# Tuning an antibody Fv against a bacteriocin

The target is a bacteriocin from Alphaproteobacteria: MDHTDLPEDLAQALEETGAQAGWDGYSDELRADALAWIDAARTTTARSKRVDDVARFAGKGLPPTPFQ

The starting Fv, with heavy (H:) and light (L:) chains each numbered sequentially: VH: QVQLVQSGAEVKKPGSSVKVSCKASGGTYEDHTISWVRQAPGQGLEYLGWIFPDAGITKYNEKFKGRVTITADKSTSTAYMELSSLRSEDTAVYYCARTDYDYDTGTYLEYWGQGTMVTVSS VL: DVVMTQSPLSLPVTLGQPASISCRSSQSLLYSDETNFLYWFQQRPGQSPRRLIYKGSNLDSGVPDRFSGSGSGTDFTLKISRVEAEDVGVYYCMQKIELPYTFGQGTKLEIK

The predicted pose of the binder on its target:
Amino acid sequence: MDHTDLPEDLAQALEETGAQAGWDGYSDELRADALAWIDAARTTTARSKRVDDVARFAGKGLPPTPFQ
Amino acid sequence: QVQLVQSGAEVKKPGSSVKVSCKASGGTYEDHTISWVRQAPGQGLEYLGWIFPDAGITKYNEKFKGRVTITADKSTSTAYMELSSLRSEDTAVYYCARTDYDYDTGTYLEYWGQGTMVTVSS
Amino acid sequence: DVVMTQSPLSLPVTLGQPASISCRSSQSLLYSDETNFLYWFQQRPGQSPRRLIYKGSNLDSGVPDRFSGSGSGTDFTLKISRVEAEDVGVYYCMQKIELPYTFGQGTKLEIK
């Protein structure tokens, strides 16, 4: 539904991994939860890992790690 | 590796509230959830809800909406479950459970507290 | 709510023999047609529950390989290839496809 709020790093990760369709297939609630999870990271390293996890599992048709 | 220690047994009157704590020690991951599950005497397991403390996300079983509140204090590594307007059918052992994802092994690690008996009697 | 139905509810087994527990859900537990969000737990007498199997068939760390999970969609099975004395307890299936997460009613395994 609301795709205009996608952070640049997540958008790039989804494109690079070909996981955009998986992300678009998430429910609105799951996308909001995933974004809240990414935003809660306290370091750049932690944020990068969370972005990579979302892209990885969206590409597999699964929720990100904490939501499985 | 991670240990969950819950607060002690409680005896409560109907209409009152109870707040059960679940303190974690050990562990290295911030990506964890805390779930609350109860078991009435001689009965099966019933899910109450869960919290993802790092992201500030909480989900509840709608059966308990309005009576259960799940919170966490990250500074003390302690999760809480508060149940209000207690009834006799709320008599149960209340468990907390923590789920961590181990990125190194690709596996989910799950830990359970010892349980807290809550008895509601008039 | 997703209803989880286990059978049998009581399972007396001779030591060293196999055991099999069935779990059926009222709706499919497949996420995106790929992964079953079905979990198995063991509760030994007087103890907290312990997860044995996650996502249908994945064995938890430290769980003996005599335990296995199989099935897909709405029908799932937990198998113990050779029952040991320490396996006495109640076994629950649980779904995480839809809130609220729900458990089966439990299967009590005992040695006869």

Every structure and binding outcome here comes from prediction rather than measurement.

## Step 1

Does changing L:Tyr31 to Gly and L:Thr35 to Leu give the target a stronger partner than the starting baseline?

Result: No, a far weaker one is predicted. L:Tyr31 lies against the target's Gly61, Leu62 and Pro63 (target residues carry no prefix), whereas glycine only grazes Leu62. L:Leu35 also loses threonine's contact with Leu62. Uncovering this loop probably explains the drop.

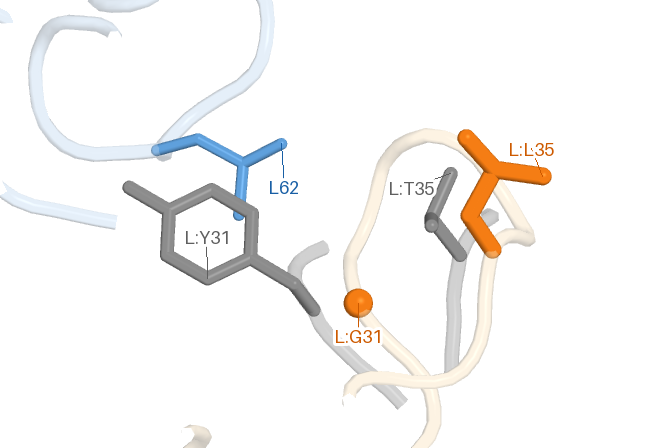
L:Tyr31 to Gly and L:Thr35 to Leu near Leu62, with old side chains gray, new ones orange and the target blue. Only one of the repeated predictions is pictured each time, with dashes for its possible hydrogen bonds; the text follows the consensus of the predictions, so the two can differ.

## Step 2

How does binding shift with L:Ser32 to His and L:Phe37 to Leu?

Result: Predicted binding shifts downward. Histidine touches Gly25 and Gly61 but lacks serine's hydrogen bond to the Gly61 backbone. Leucine gives up phenylalanine's packing against Leu62, Pro63 and Gln68. Either loss could matter.

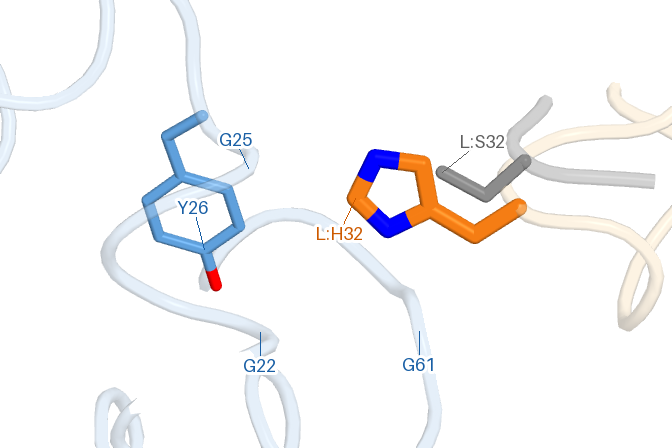
L:Ser32 to His, with Gly22, Gly25, Tyr26 and Gly61.

## Step 3

Does H:Gly106 to Glu make binding tighter or looser?

Result: Neither; modelled binding is about the same, so the baseline stays. Glutamate forms a salt bridge with Arg56 where glycine has no lasting contact. The cost of shedding water from the charges may cancel the gain.

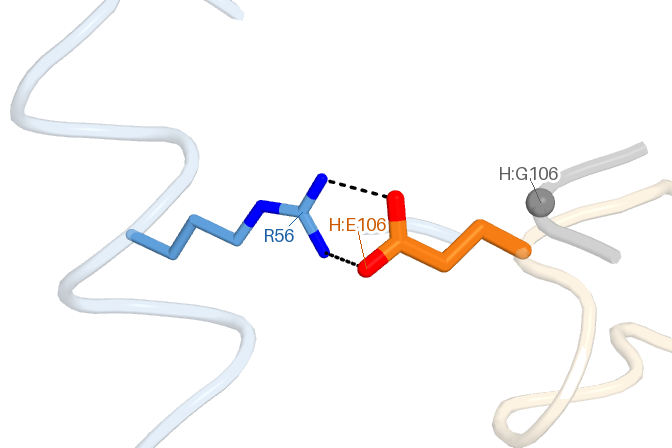
H:Gly106 to Glu, with Arg56.

## Step 4

What should we expect from H:Lys59 to His and H:Tyr108 to Ser?

Result: Binding is likely impaired, by prediction. Lysine's salt bridges with Glu29 and Asp33 become hydrogen bonds from a mostly neutral histidine. Serine seems too short to replace tyrosine, which rests on Thr65 and hydrogen-bonds to Gln68.

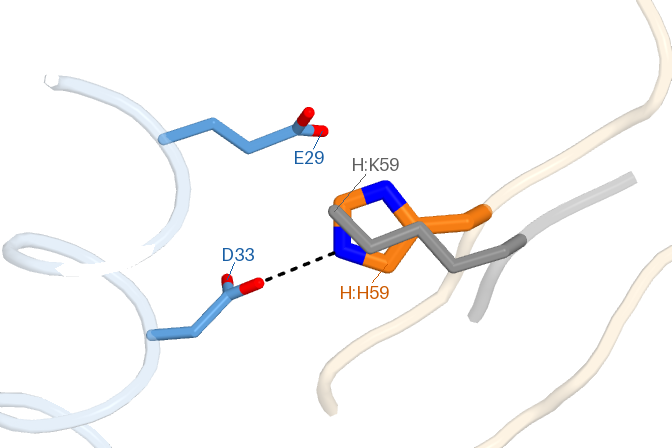
H:Lys59 to His, with Glu29 and Asp33.

## Step 5

Does L:Lys96 to Phe make a stronger partner?

Result: No, a weaker one is predicted. Phenylalanine leans on Gln68 but cannot donate lysine's hydrogen bond to its backbone, and the bond from H:Tyr108 to Gln68 disappears too. This spot appears to prefer a polar donor.

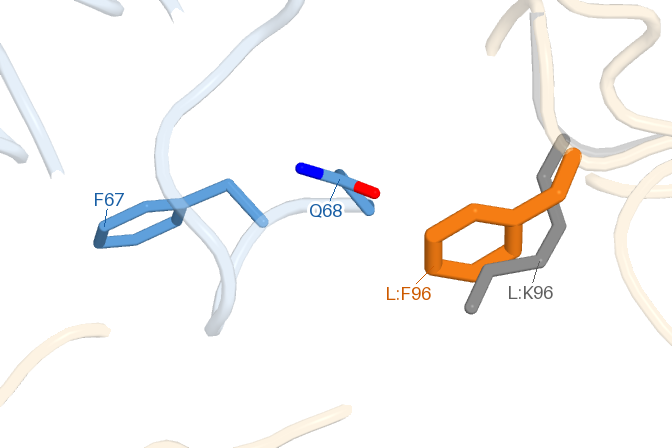
L:Lys96 to Phe, with Phe67 and Gln68.

## Step 6

Which way does binding move with H:Ile57 to His and H:Tyr108 to His?

Result: Computed binding moves down. H:His57 gains a hydrogen bond to Asp33 but loses isoleucine's contact with Phe67. H:His108 still touches Gln68, without tyrosine's hydrogen bond or its hold on Thr65. Reduced packing is a plausible cause.

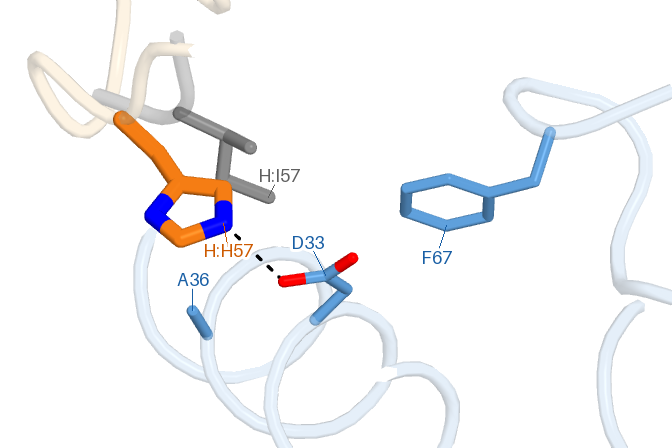
H:Ile57 to His, with Asp33, Ala36 and Phe67.

## Step 7

With H:Ile57 to Arg and L:Tyr39 to Thr, does the Fv bind more tightly or more loosely?

Result: More loosely, in the model. Arginine forms a salt bridge with Asp33 and reaches Ala36, but it too leaves Phe67. Threonine drops tyrosine's faint contact with Gln68. Hydrophobic cover on Phe67 may outweigh an added polar bond, though neither H:Ile57 substitution is tested alone.

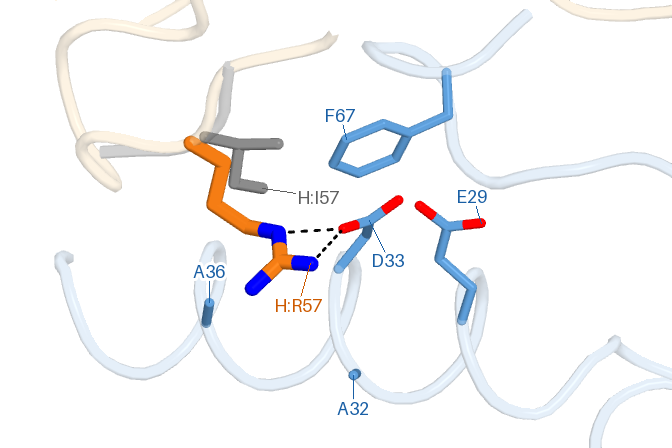
H:Ile57 to Arg, with Glu29, Ala32, Asp33, Ala36 and Phe67.

## Step 8

What is the outlook for H:Tyr108 to Trp and L:Ser32 to Gly?

Result: Binding is expected to improve, and the pair enters the baseline. Tryptophan spreads across Thr65 and Gln68, giving up tyrosine's hydrogen bond, while glycine lets go of Gly61. Elsewhere, H:Tyr103 gains hydrogen bonds to Asp53 and Thr65, and L:Lys55 settles against Gln68. The broader ring may help, but the two substitutions cannot be separated here.

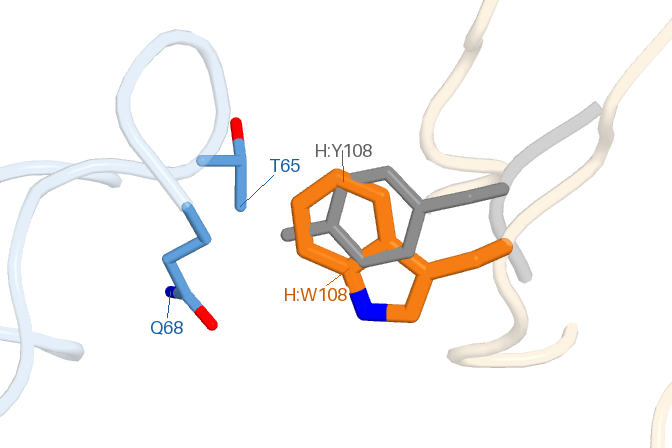
H:Tyr108 to Trp, with Thr65 and Gln68.

## Step 9

Do H:Asp54 to Ala and L:Tyr31 to Leu give the target a stronger partner?

Result: Yes, a stronger one is predicted, and both carry forward. Alanine surrenders a salt bridge with Arg50, only brushing it and Ala40. Of tyrosine's contacts along Gly61 to Pro63, leucine keeps Pro63.

These losses do not explain the gain, which may arise elsewhere: H:Trp108 now hydrogen-bonds to the Thr65 backbone, H:Phe52 regains Phe67 and H:Ala55 regains Trp37, although H:Tyr103 loses its new bonds.

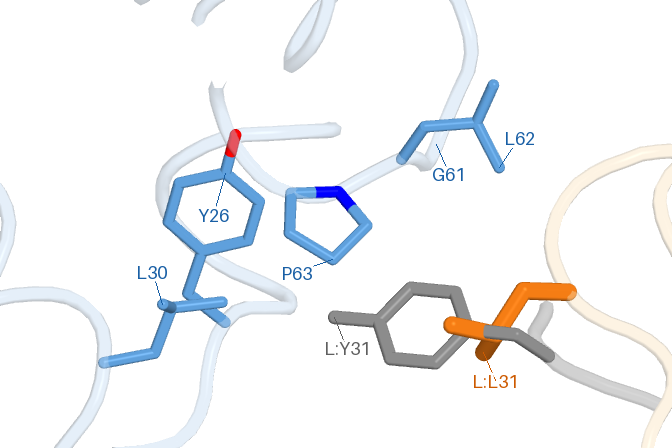
L:Tyr31 to Leu, with Tyr26, Leu30, Gly61, Leu62 and Pro63.

## Step 10

How does binding shift with L:Phe37 to Leu alone?

Result: Predicted binding falls sharply. As in step 2, leucine has no stable contact where phenylalanine spans Leu62, Pro63 and Gln68. The bond from H:Trp108 to Thr65 also goes. Being hydrophobic is apparently not enough without the ring's reach and flat face.

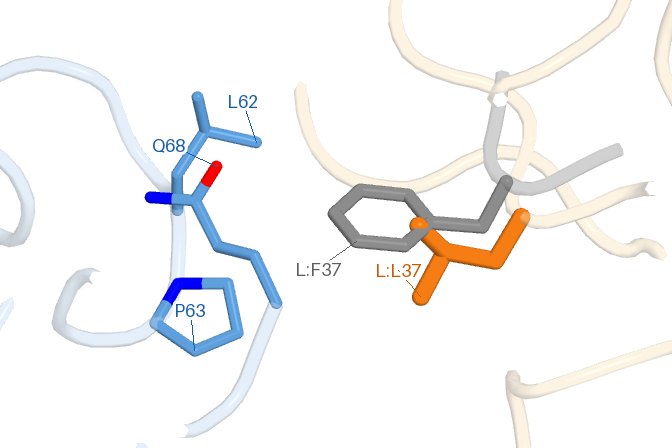
L:Phe37 to Leu, with Leu62, Pro63 and Gln68.

## Step 11

Do H:Phe52 to Pro and H:Tyr103 to Ile tighten or loosen binding?

Result: Neither; computed binding is comparable, and the baseline stands. Proline keeps Phe67 but loses Trp37 and Pro66, while neighbouring H:Pro53 picks up Pro66, perhaps compensating. Isoleucine swaps a marginal contact with Thr65 for one with Arg56. H:Trp108 again loses its hydrogen bond, suggesting that bond is dispensable.

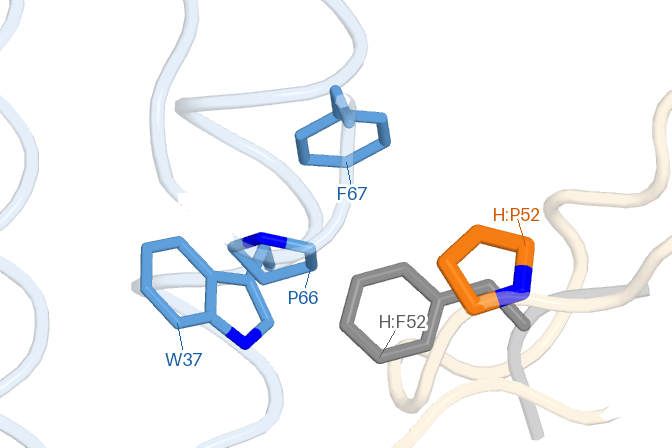
H:Phe52 to Pro, with Trp37, Pro66 and Phe67.

## Step 12

What is expected of H:Ala55 to Leu and H:Trp108 to Ser?

Result: Predicted binding is severely impaired. Leucine keeps Trp37 and adds Ala36, but serine abandons Thr65 and Gln68, and L:Leu31 slips off Pro63. Together with step 4, this points toward the missing ring, without clearing the leucine.

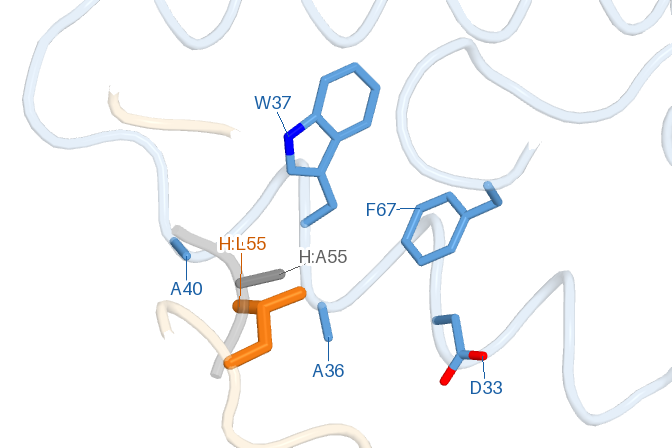
H:Ala55 to Leu, with Asp33, Ala36, Trp37, Ala40 and Phe67.

## Step 13

Does L:Leu31 to Ile make a stronger partner?

Result: No, the model gives a weaker one. The side chain's contact moves from Pro63 to Leu62, and H:Trp108 loses its bond to Thr65. Since the two residues are isomers, isoleucine's branch near the backbone probably fits this loop less well.

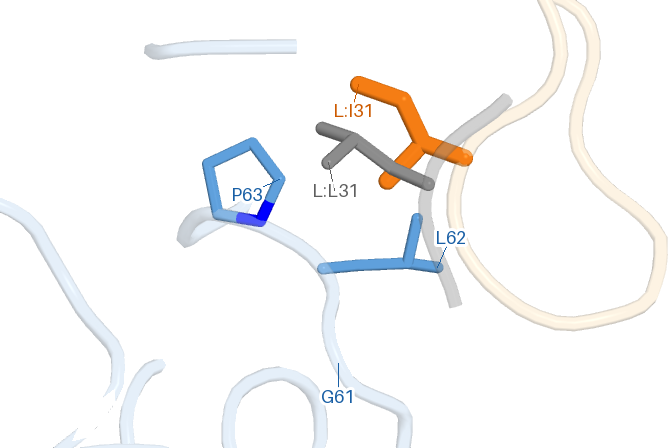
L:Leu31 to Ile, with Gly61, Leu62 and Pro63.

## Step 14

Where does binding go with L:Leu31 to Asn and L:Thr35 to Val?

Result: Steeply downward, by prediction. Asparagine likewise trades Pro63 for Leu62, and the H:Trp108 hydrogen bond goes. Valine touches Leu62 as threonine does. A polar amide may be a poor match for proline's ring, though valine could share the blame.

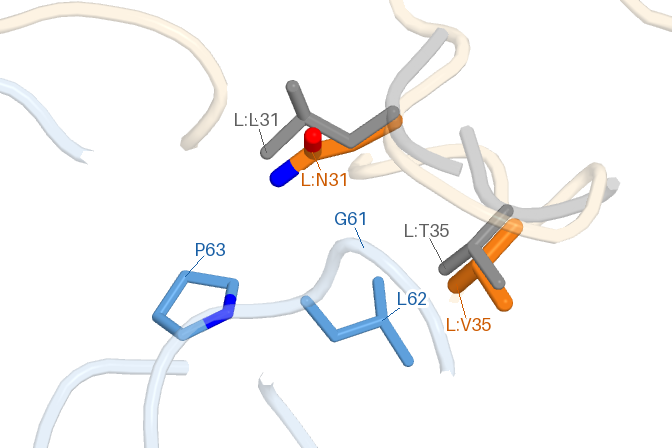
L:Leu31 to Asn and L:Thr35 to Val, with Gly61, Leu62 and Pro63.

## Step 15

Does the H:Phe52 to Leu variant bind more tightly or more loosely?

Result: More tightly, as modelled, and it becomes the baseline. Leucine retains Trp37, Pro66 and Phe67. Around it, H:Thr33 meets Pro66, H:Tyr101 meets Phe57 and H:Tyr103 hydrogen-bonds to Asp53, although H:Trp108 loses its bond to Thr65. The smaller side chain may let neighbouring loops settle closer while still reaching Trp37, which proline does not.

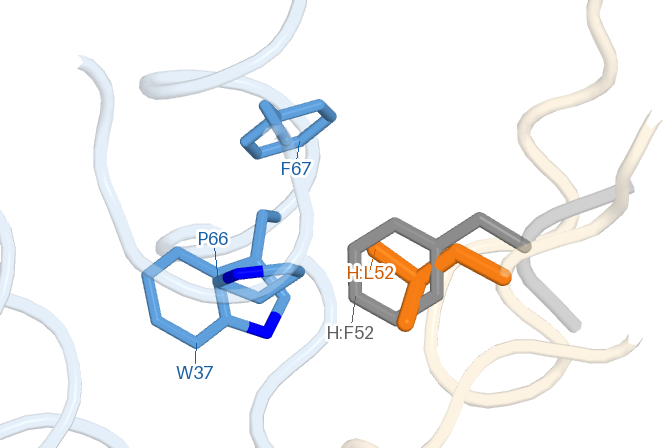
H:Phe52 to Leu, with Trp37, Pro66 and Phe67.

## Step 16

What is the forecast for H:Ala54 to Glu and H:Trp108 to Tyr?

Result: Binding is expected to be impaired. Glutamate forms salt bridges with Arg42 and Arg50, and tyrosine keeps Thr65 while hydrogen-bonding to Gln68. However, H:Glu30 loses its own bridge to Arg50, H:Thr33 leaves Pro66 and H:Ala55 leaves Trp37. Competition for Arg50, the smaller ring or both could be responsible.

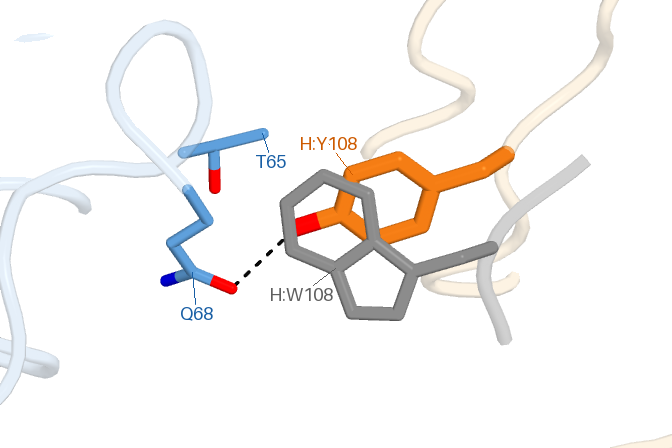
H:Trp108 to Tyr, with Thr65 and Gln68.

## The final design

The best design comes from step 15 and is predicted to bind far better than the start, with a confidently modelled interface. It carries H:Phe52 to Leu, H:Asp54 to Ala, H:Tyr108 to Trp, L:Tyr31 to Leu and L:Ser32 to Gly.

Its sequence: VH: QVQLVQSGAEVKKPGSSVKVSCKASGGTYEDHTISWVRQAPGQGLEYLGWILPAAGITKYNEKFKGRVTITADKSTSTAYMELSSLRSEDTAVYYCARTDYDYDTGTWLEYWGQGTMVTVSS VL: DVVMTQSPLSLPVTLGQPASISCRSSQSLLLGDETNFLYWFQQRPGQSPRRLIYKGSNLDSGVPDRFSGSGSGTDFTLKISRVEAEDVGVYYCMQKIELPYTFGQGTKLEIK

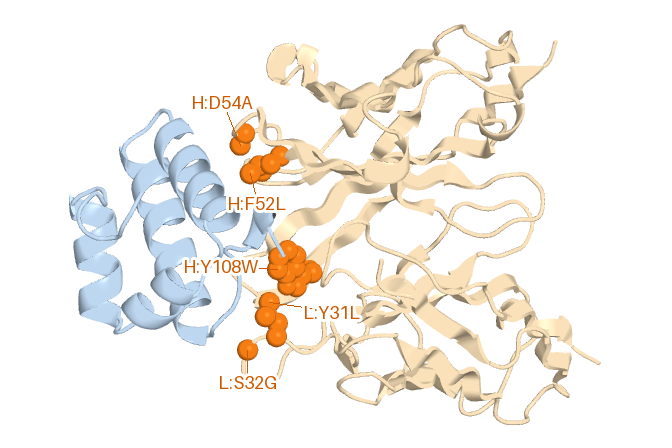
The final complex, with the target pale blue, the binder pale orange and substituted side chains as orange spheres.

## What this target wants

The predictions favor well-shaped packing along the target's stretch from Leu62 to Gln68. That means broad aromatic rings at L:Phe37 and H:Trp108, and leucines at L:Leu31, against Pro63, and H:Leu52, among Trp37, Pro66 and Phe67. Hydrophobic H:Trp50 and H:Ile57 also cover Phe67.

The favored design keeps several polar anchors. L:Lys96 and L:Lys55 hydrogen-bond to Gln68, H:Lys59 pairs with Glu29 and Asp33, and H:Glu30 and H:Asp31 pair with Arg50. Small residues suffice at H:Ala54 and L:Gly32, though neither is tested alone.

The predictions argue against shrinking the rings at L:Phe37 and H:Trp108, replacing L:Leu31 with a tiny, polar or beta-branched residue, and removing the donor at L:Lys96. Extra salt bridges deserve caution too: none of the substitutions that introduce one comes with better predicted binding.